A binder has to pay for the water it displaces. On a surface that mixes oily side chains, charges of both signs and exposed loop backbone, that means covering nonpolar patches closely while giving buried polar groups new partners. Here the surface belongs to a cysteine dioxygenase type I from Glycomycetaceae, and the binder is a nanobody.

Target: MRTSAVIPAAPARREAARPDSGRLDSARLDAARLGSARLSTGRLEALAGFYAANLTLRPRFTKGSRWARLVLAGPDHEAWLLAWLPGQGTELHDHGGVARPAAAAVAVVSGRLTEFTVTPGDFPGLHRKALAAGDVSAVDDRTVHGMRNDSGAPAVSLHVYSPGLEAMRTYLLDETGLAPSRIKRAGEDW

Starting nanobody: EVQLVESGGGLVQAGGSLRLSCAASGRIFSLIIMGWFRQAPGKERTFVARINQEGDSTYYADSVKGRFTISRDNAKNTVYLQMNSLKPEDTAIYYCAADTRIGGDDDYDYWGQGTQVTVSS

Backbone model:
Amino acid sequence: MRTSAVIPAAPARREAARPDSGRLDSARLDAARLGSARLSTGRLEALAGFYAANLTLRPRFTKGSRWARLVLAGPDHEAWLLAWLPGQGTELHDHGGVARPAAAAVAVVSGRLTEFTVTPGDFPGLHRKALAAGDVSAVDDRTVHGMRNDSGAPAVSLHVYSPGLEAMRTYLLDETGLAPSRIKRAGEDW
Amino acid sequence: EVQLVESGGGLVQAGGSLRLSCAASGRIFSLIIMGWFRQAPGKERTFVARINQEGDSTYYADSVKGRFTISRDNAKNTVYLQMNSLKPEDTAIYYCAADTRIGGDDDYDYWGQGTQVTVSS
Repeated sequence: MRTSAVIPAAPARREAARPDSGRLDSARLDAARLGSARLSTGRLEALAGFYAANLTLRPRFTKGSRWARLVLAGPDHEAWLLAWLPGQGTELHDHGGVARPAAAAVAVVSGRLTEFTVTPGDFPGLHRKALAAGDVSAVDDRTVHGMRNDSGAPAVSLHVYSPGLEAMRTYLLDETGLAPSRIKRAGEDW
Repeated sequence: EVQLVESGGGLVQAGGSLRLSCAASGRIFSLIIMGWFRQAPGKERTFVARINQEGDSTYYADSVKGRFTISRDNAKNTVYLQMNSLKPEDTAIYYCAADTRIGGDDDYDYWGQGTQVTVSS
């Protein structure tokens, strides 16, 4: 079990570093930090569907945890290929991150996945949505959700984030309710 | 905290049937995945069956598929294992388990004390 707040050493997607700069450079950096290239959820759904339909990379499957690979890193979005053996899933999480929230879309390439979304109430509930090959689903940056392969066969999905995914906050849902847990950085803890 | 109590074990002749029950505590029962595992003498605990939160998705070990049925009653906080066409190889302590970590990989974090099932030739 890892103790909290330890960030693994890894080849980096660096956290946004602020360069030393003059007034003009600061204005340009502020605009870049604010994500002026953010894509709509409708665009993300279309991209996810397009990449899923045109995918030529073969997924891998790993027994310990789901397999994930960055397959595109562009200026305004990233795409990741994920592969899931039966029973594999994500923790509950959002994409609001640290500094730069991201919208997300997922397209199922093959097999079936279940998306579960936390719903508000006196005690938080779950809304569950079955996704089969060809289905696409999108969430905004504040939606707490997760995915799991509840079927008996392998599944493959393609995930698009805009802007590129910085970090996710994970959540625990237990007898006391929904509580934030950890921050997981893209590519390091994923 | 989830507490799990199994019942319904016993001695049965080969070809017979038993129904195991698992009573659970806690208000998150309807949100969590439930499973049955078994441990034969001198062996590791092995997976038997799993059921999702609503009871509409189940998964079975190959060795019991077609003979065992997992079900749940969320109003009674109870999970069942109907075991038909029992074989001597099914002799084991049967454990009810809960995956209360909502989200993530399957990871059963609460376990009952177990109930003995013995199938005689």

All structures and outcomes here are computed predictions, with no laboratory measurement behind them. Residues are numbered sequentially along each chain, without an antibody numbering scheme. Each trial changes the current lead and is compared with it. The starting design, our first lead, has no reliable binding pose.

Trial 1, R27S in CDR1, makes the modelled interaction weaker. A long cationic side chain becomes a small polar one, but neither version docks convincingly, so contacts cannot explain the result.

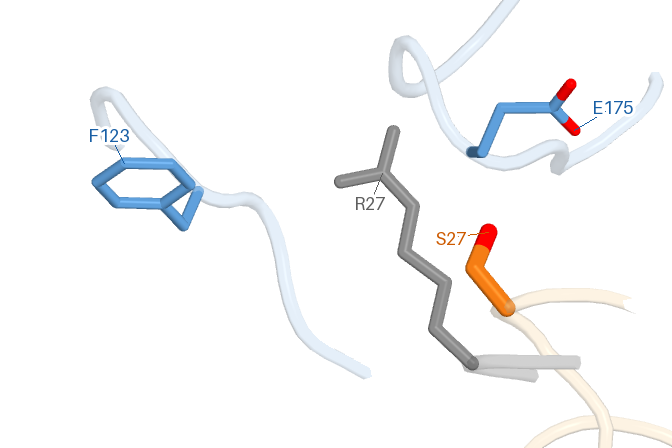
R27S near target Phe123 and Glu175, with the old side chain gray, the new one orange and target residues blue. The close-ups each come from a single predicted structure, whose polar contacts are dashed; a bond that most other predictions lack is treated as absent in the text.

Trial 2, G104P in CDR3, is computed to be unfavorable. Proline restricts a backbone that glycine leaves flexible, though with no dependable pose on either side, the cause stays open.

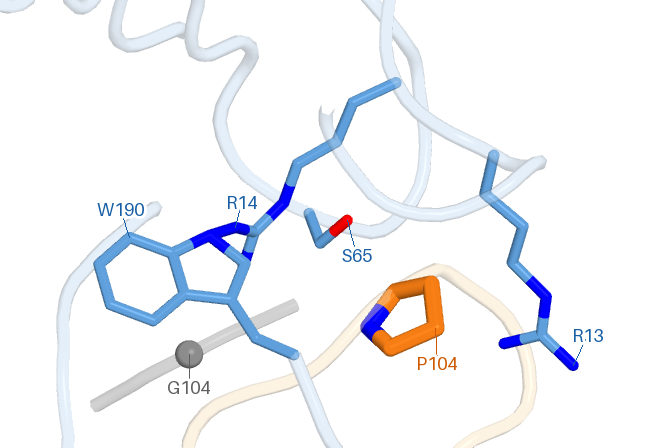
G104P with target Arg13, Arg14, Ser65 and Trp190, the old binder laid onto the new pose.

In trial 3, L31F in CDR1 is predicted to be harmful. The aromatic ring adds bulk, and the binding mode remains unresolved. The starting design is still the current lead.

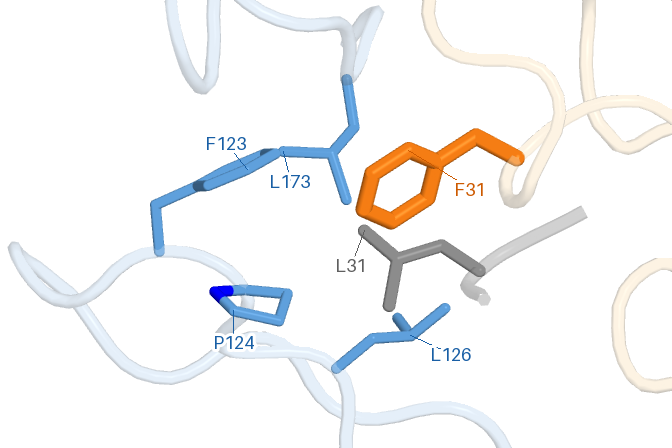
L31F with target Phe123, Pro124, Leu126 and Leu173.

With D106H in CDR3, trial 4, the modelled interaction gets stronger. A credible pose appears, in which His106 rests against the target's Gly87 and Arg148 and forms a backbone-to-backbone hydrogen bond with Gly87. That bond does not require histidine, so the gain may come from side-chain packing or from removing a negative charge. D106H is carried forward.

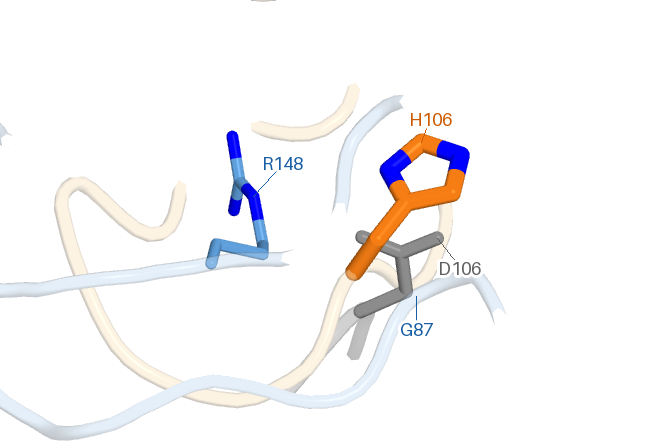
D106H with target Gly87 and Arg148.

Trial 5, D56Y in CDR2, weakens the modelled interaction. Asp56 forms a salt bridge with the target's Arg128, which neutral tyrosine cannot reproduce, and the variant has no clear pose. Losing that charge pair is a plausible cause.

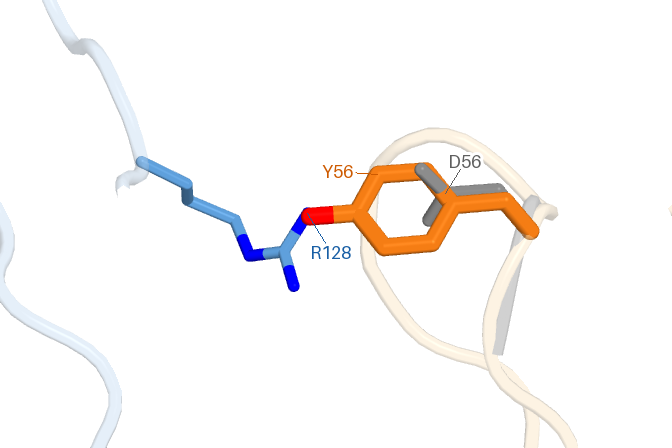
D56Y with target Arg128, the variant laid onto the earlier pose.

Trial 6, I102L in CDR3, is computed to be highly favorable. Ile102 packs against the target's Leu126 and Leu173. Leu102 lies against Leu92 and Leu173, and its backbone hydrogen-bonds to Arg148. The pose also shifts: the binder's Ile28 gains contact with Leu173, Ile33 meets Arg148, and Gln53 hydrogen-bonds to that arginine. In exchange, Ile28 stops packing on target Glu175, Leu31 leaves Pro124, and Asp99 loses its salt bridge to Arg148.

Leucine and isoleucine are isomers, so shape is the likely difference: branching farther from the backbone may let the loop settle better among the target's leucines. I102L joins the current lead.

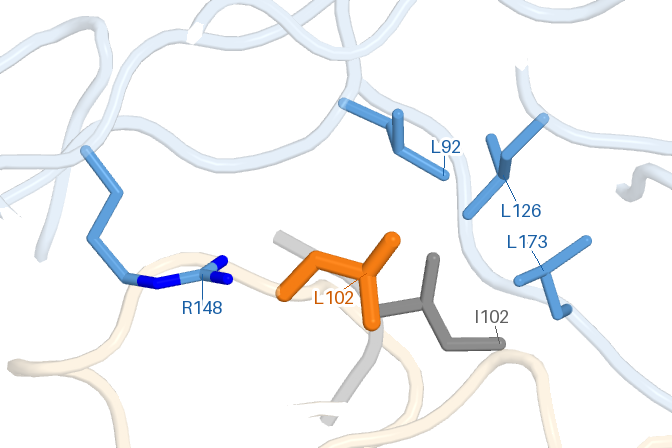
I102L with target Leu92, Leu126, Arg148 and Leu173.

In trial 7, I28Y in CDR1 makes the modelled interaction much weaker. Ile28 nestles against the target's Phe123, Leu173 and Asp174, whereas the tyrosine variant has no trustworthy pose. A long, rigid ring probably fits poorly where a compact aliphatic group sits.

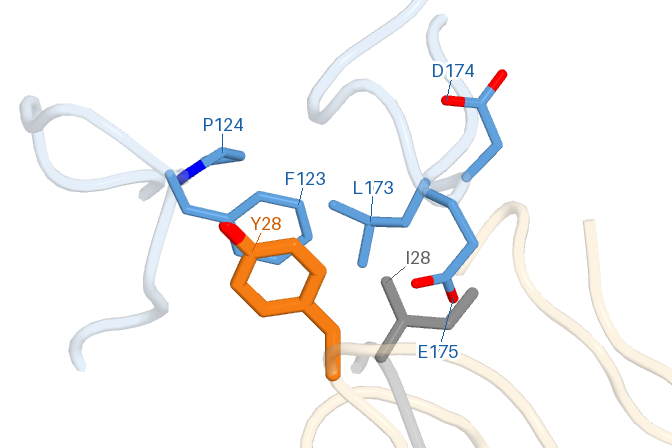
I28Y with target Phe123, Leu173 and Asp174, the variant laid onto the earlier pose.

Trial 8, L31W, is predicted to be very harmful. Leu31 now touches the target's Leu126 and Leu173, and with tryptophan the docking becomes uncertain. Phenylalanine also fared worse here, albeit before there was a settled pose, which suggests that aromatic bulk does not suit this position.

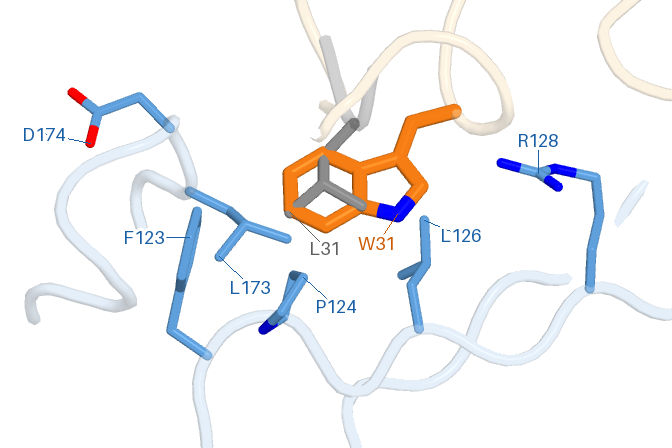
L31W with target Phe123, Leu126 and Leu173.

G104F, trial 9, is computed to be strongly unfavorable. Gly104 only grazes the target's Gly87 and Arg148, yet phenylalanine leaves no well-defined pose. Glycine may be valuable for the space it leaves or the backbone angles it allows, and either reading fits the earlier proline result.

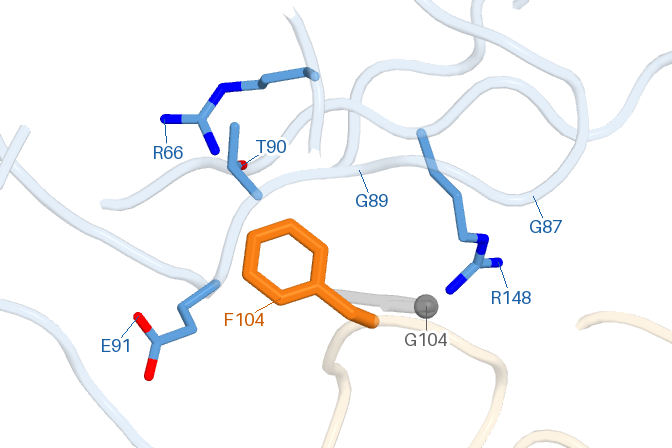
G104F with target Gly87, Gly89 and Arg148.

With R27G in trial 10, the modelled interaction gets far weaker. Arg27 leans on the target's Phe123 and hydrogen-bonds to Glu175 through its backbone. The glycine variant cannot be placed reliably. Serine and glycine both keep a backbone but lack arginine's reach and charge, so the side chain itself seems to matter.

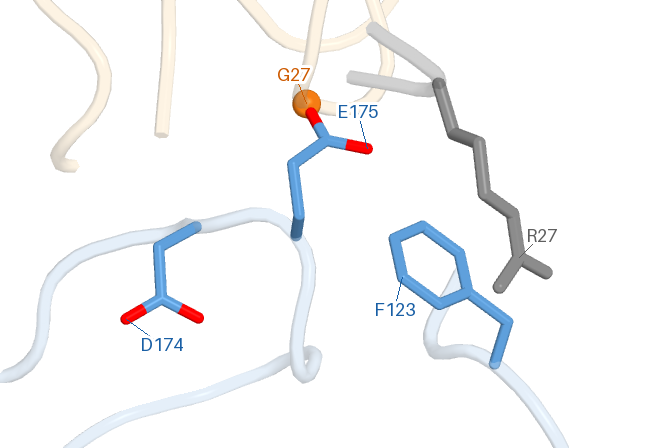
R27G with target Phe123 and Glu175, the variant laid onto the earlier pose.

Trial 11, S57D in CDR2, weakens the modelled interaction sharply. Ser57 sits against the target's Asp150 and hydrogen-bonds to its backbone. With aspartate, no convincing pose remains, probably because the change brings two negative charges together.

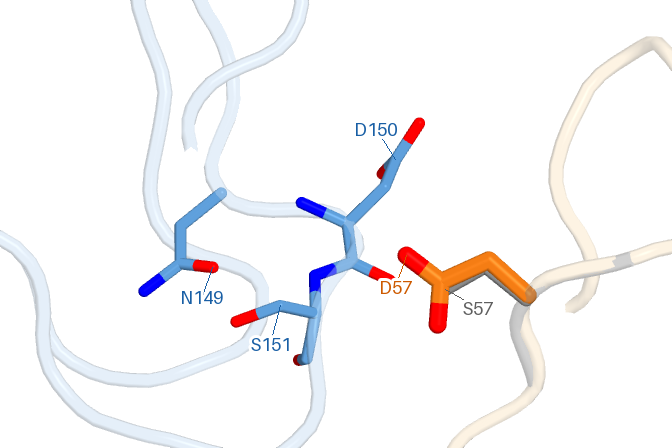
S57D with target Asn149, Asp150 and Ser151, the variant laid onto the earlier pose.

Trial 12, Q53E in CDR2, is predicted to be helpful. Gln53 hydrogen-bonds to the target's Arg148, while Glu53 forms salt bridges with both Arg148 and Arg128 and packs against the latter. Elsewhere, the binder's Arg50 gains a hydrogen bond to the Gly87 backbone, and Arg101 pairs with target Glu91. Glutamate is nearly the same shape as glutamine, so charge is the likely source of the gain. Compare S57D: the same added charge has opposite predicted effects beside arginine and beside aspartate. Q53E enters the current lead.

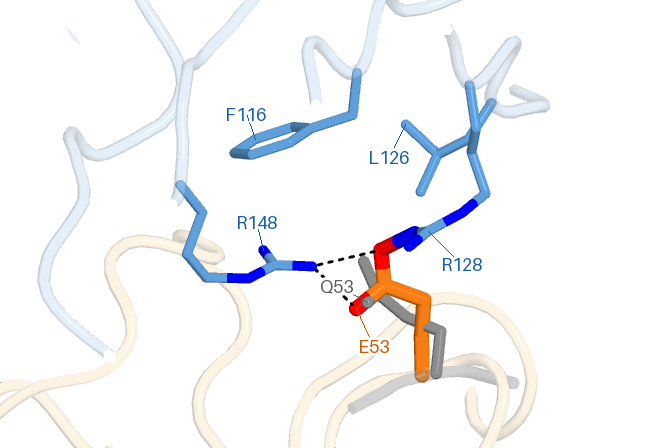
Q53E with target Phe116, Leu126, Arg128 and Arg148.

In trial 13, R101L in CDR3 is computed to be very unfavorable. Arg101 forms a salt bridge with the target's Glu91, packs on Glu91 and Leu172, hydrogen-bonds to Ser181 and pairs backbone to backbone with Leu92. Leu101 holds no lasting contact. The binder's Ile28 also loses Leu173, and Glu53 trades its packing on Arg128 for Phe116, while Asp56 regains a salt bridge to Arg128. Arg101 thus appears to anchor the loop, despite lying near the target's positively charged Arg182.

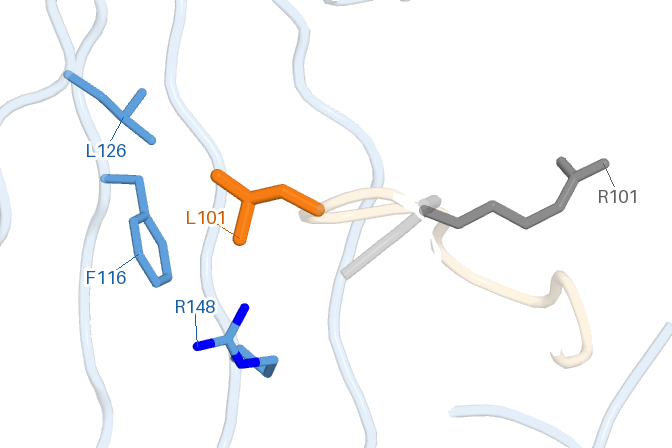
R101L with target Phe116, Leu126 and Arg148, the old binder laid onto the new pose.

Trial 14, I33L in CDR1, is predicted to be harmless but brings no clear gain. Either isomer packs against the target's Arg148, and the binder's Glu53 comes close to the like charge of target Asp150. Branching seems to matter less here than at position 102. The current lead keeps Ile33.

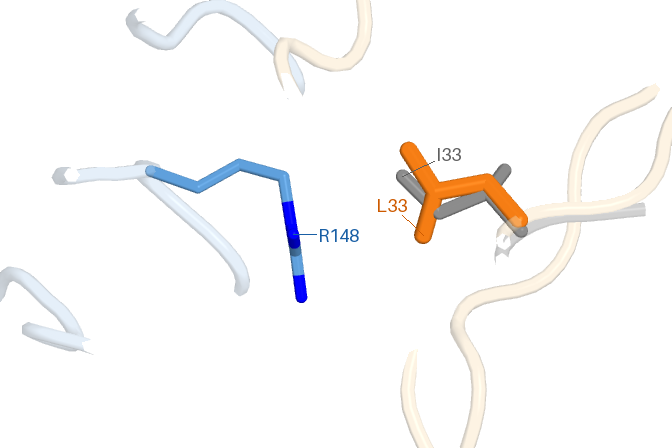
I33L with target Arg148.

G104H, trial 15, leaves the modelled interaction much weaker. Where Gly104 brushes the target's Gly87 and Arg148, histidine merely skims Gly89, and the binder's Glu53 stops packing on Arg128. These modest differences hardly explain so large a loss. Together with proline and phenylalanine, however, the result suggests that the loop needs glycine's smallness or conformational freedom.

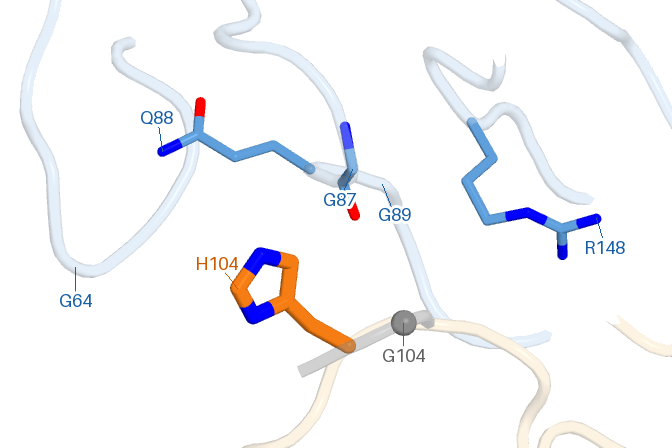
G104H with target Gly87, Gly89 and Arg148.

The best design overall is D106H+I102L+Q53E, which has a confidently modelled interface and is predicted to bind far more strongly than the start.

Final nanobody: EVQLVESGGGLVQAGGSLRLSCAASGRIFSLIIMGWFRQAPGKERTFVARINEEGDSTYYADSVKGRFTISRDNAKNTVYLQMNSLKPEDTAIYYCAADTRLGGDHDYDYWGQGTQVTVSS

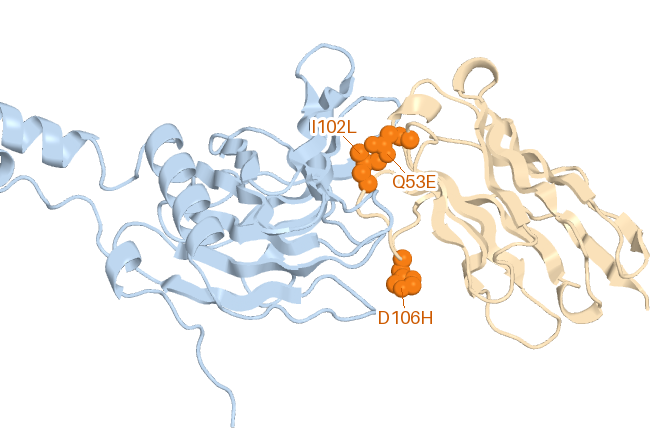
The final complex, with the target pale blue, the binder pale orange and the side chains that differ from the start as orange spheres.

For this target, the predictions favor moderately sized aliphatic side chains on the nonpolar patch. In the final pose, the binder's Leu102 packs on target Leu92, Phe116 and Leu126, while Ile28 and Leu31 together cover Phe123, Leu126 and Leu173, with Arg27 also resting on Phe123.

Around that patch, they favor matched charges: the binder's Glu53 facing Arg128 and Arg148, Glu54 facing Arg128, Arg101 facing Glu91, and Asp107 facing Arg182. Near target Asp150, neutral hydrogen-bonding groups fit, as in the binder's Asn52, Ser57 and Tyr59. CDR3 also binds through its backbone in the model, pairing Thr100, Arg101 and Gly103 with target Leu173, Leu92 and Gly89, respectively. Glycine is preferred at 104. Histidine is preferred over aspartate at 106, although it is not among the final contacts and may act indirectly.

The predictions argue against aromatic rings at binder positions 28 and 31, tyrosine in place of Asp56, a negative charge at 57, replacing Gly104, and giving up the arginine at 27 or 101.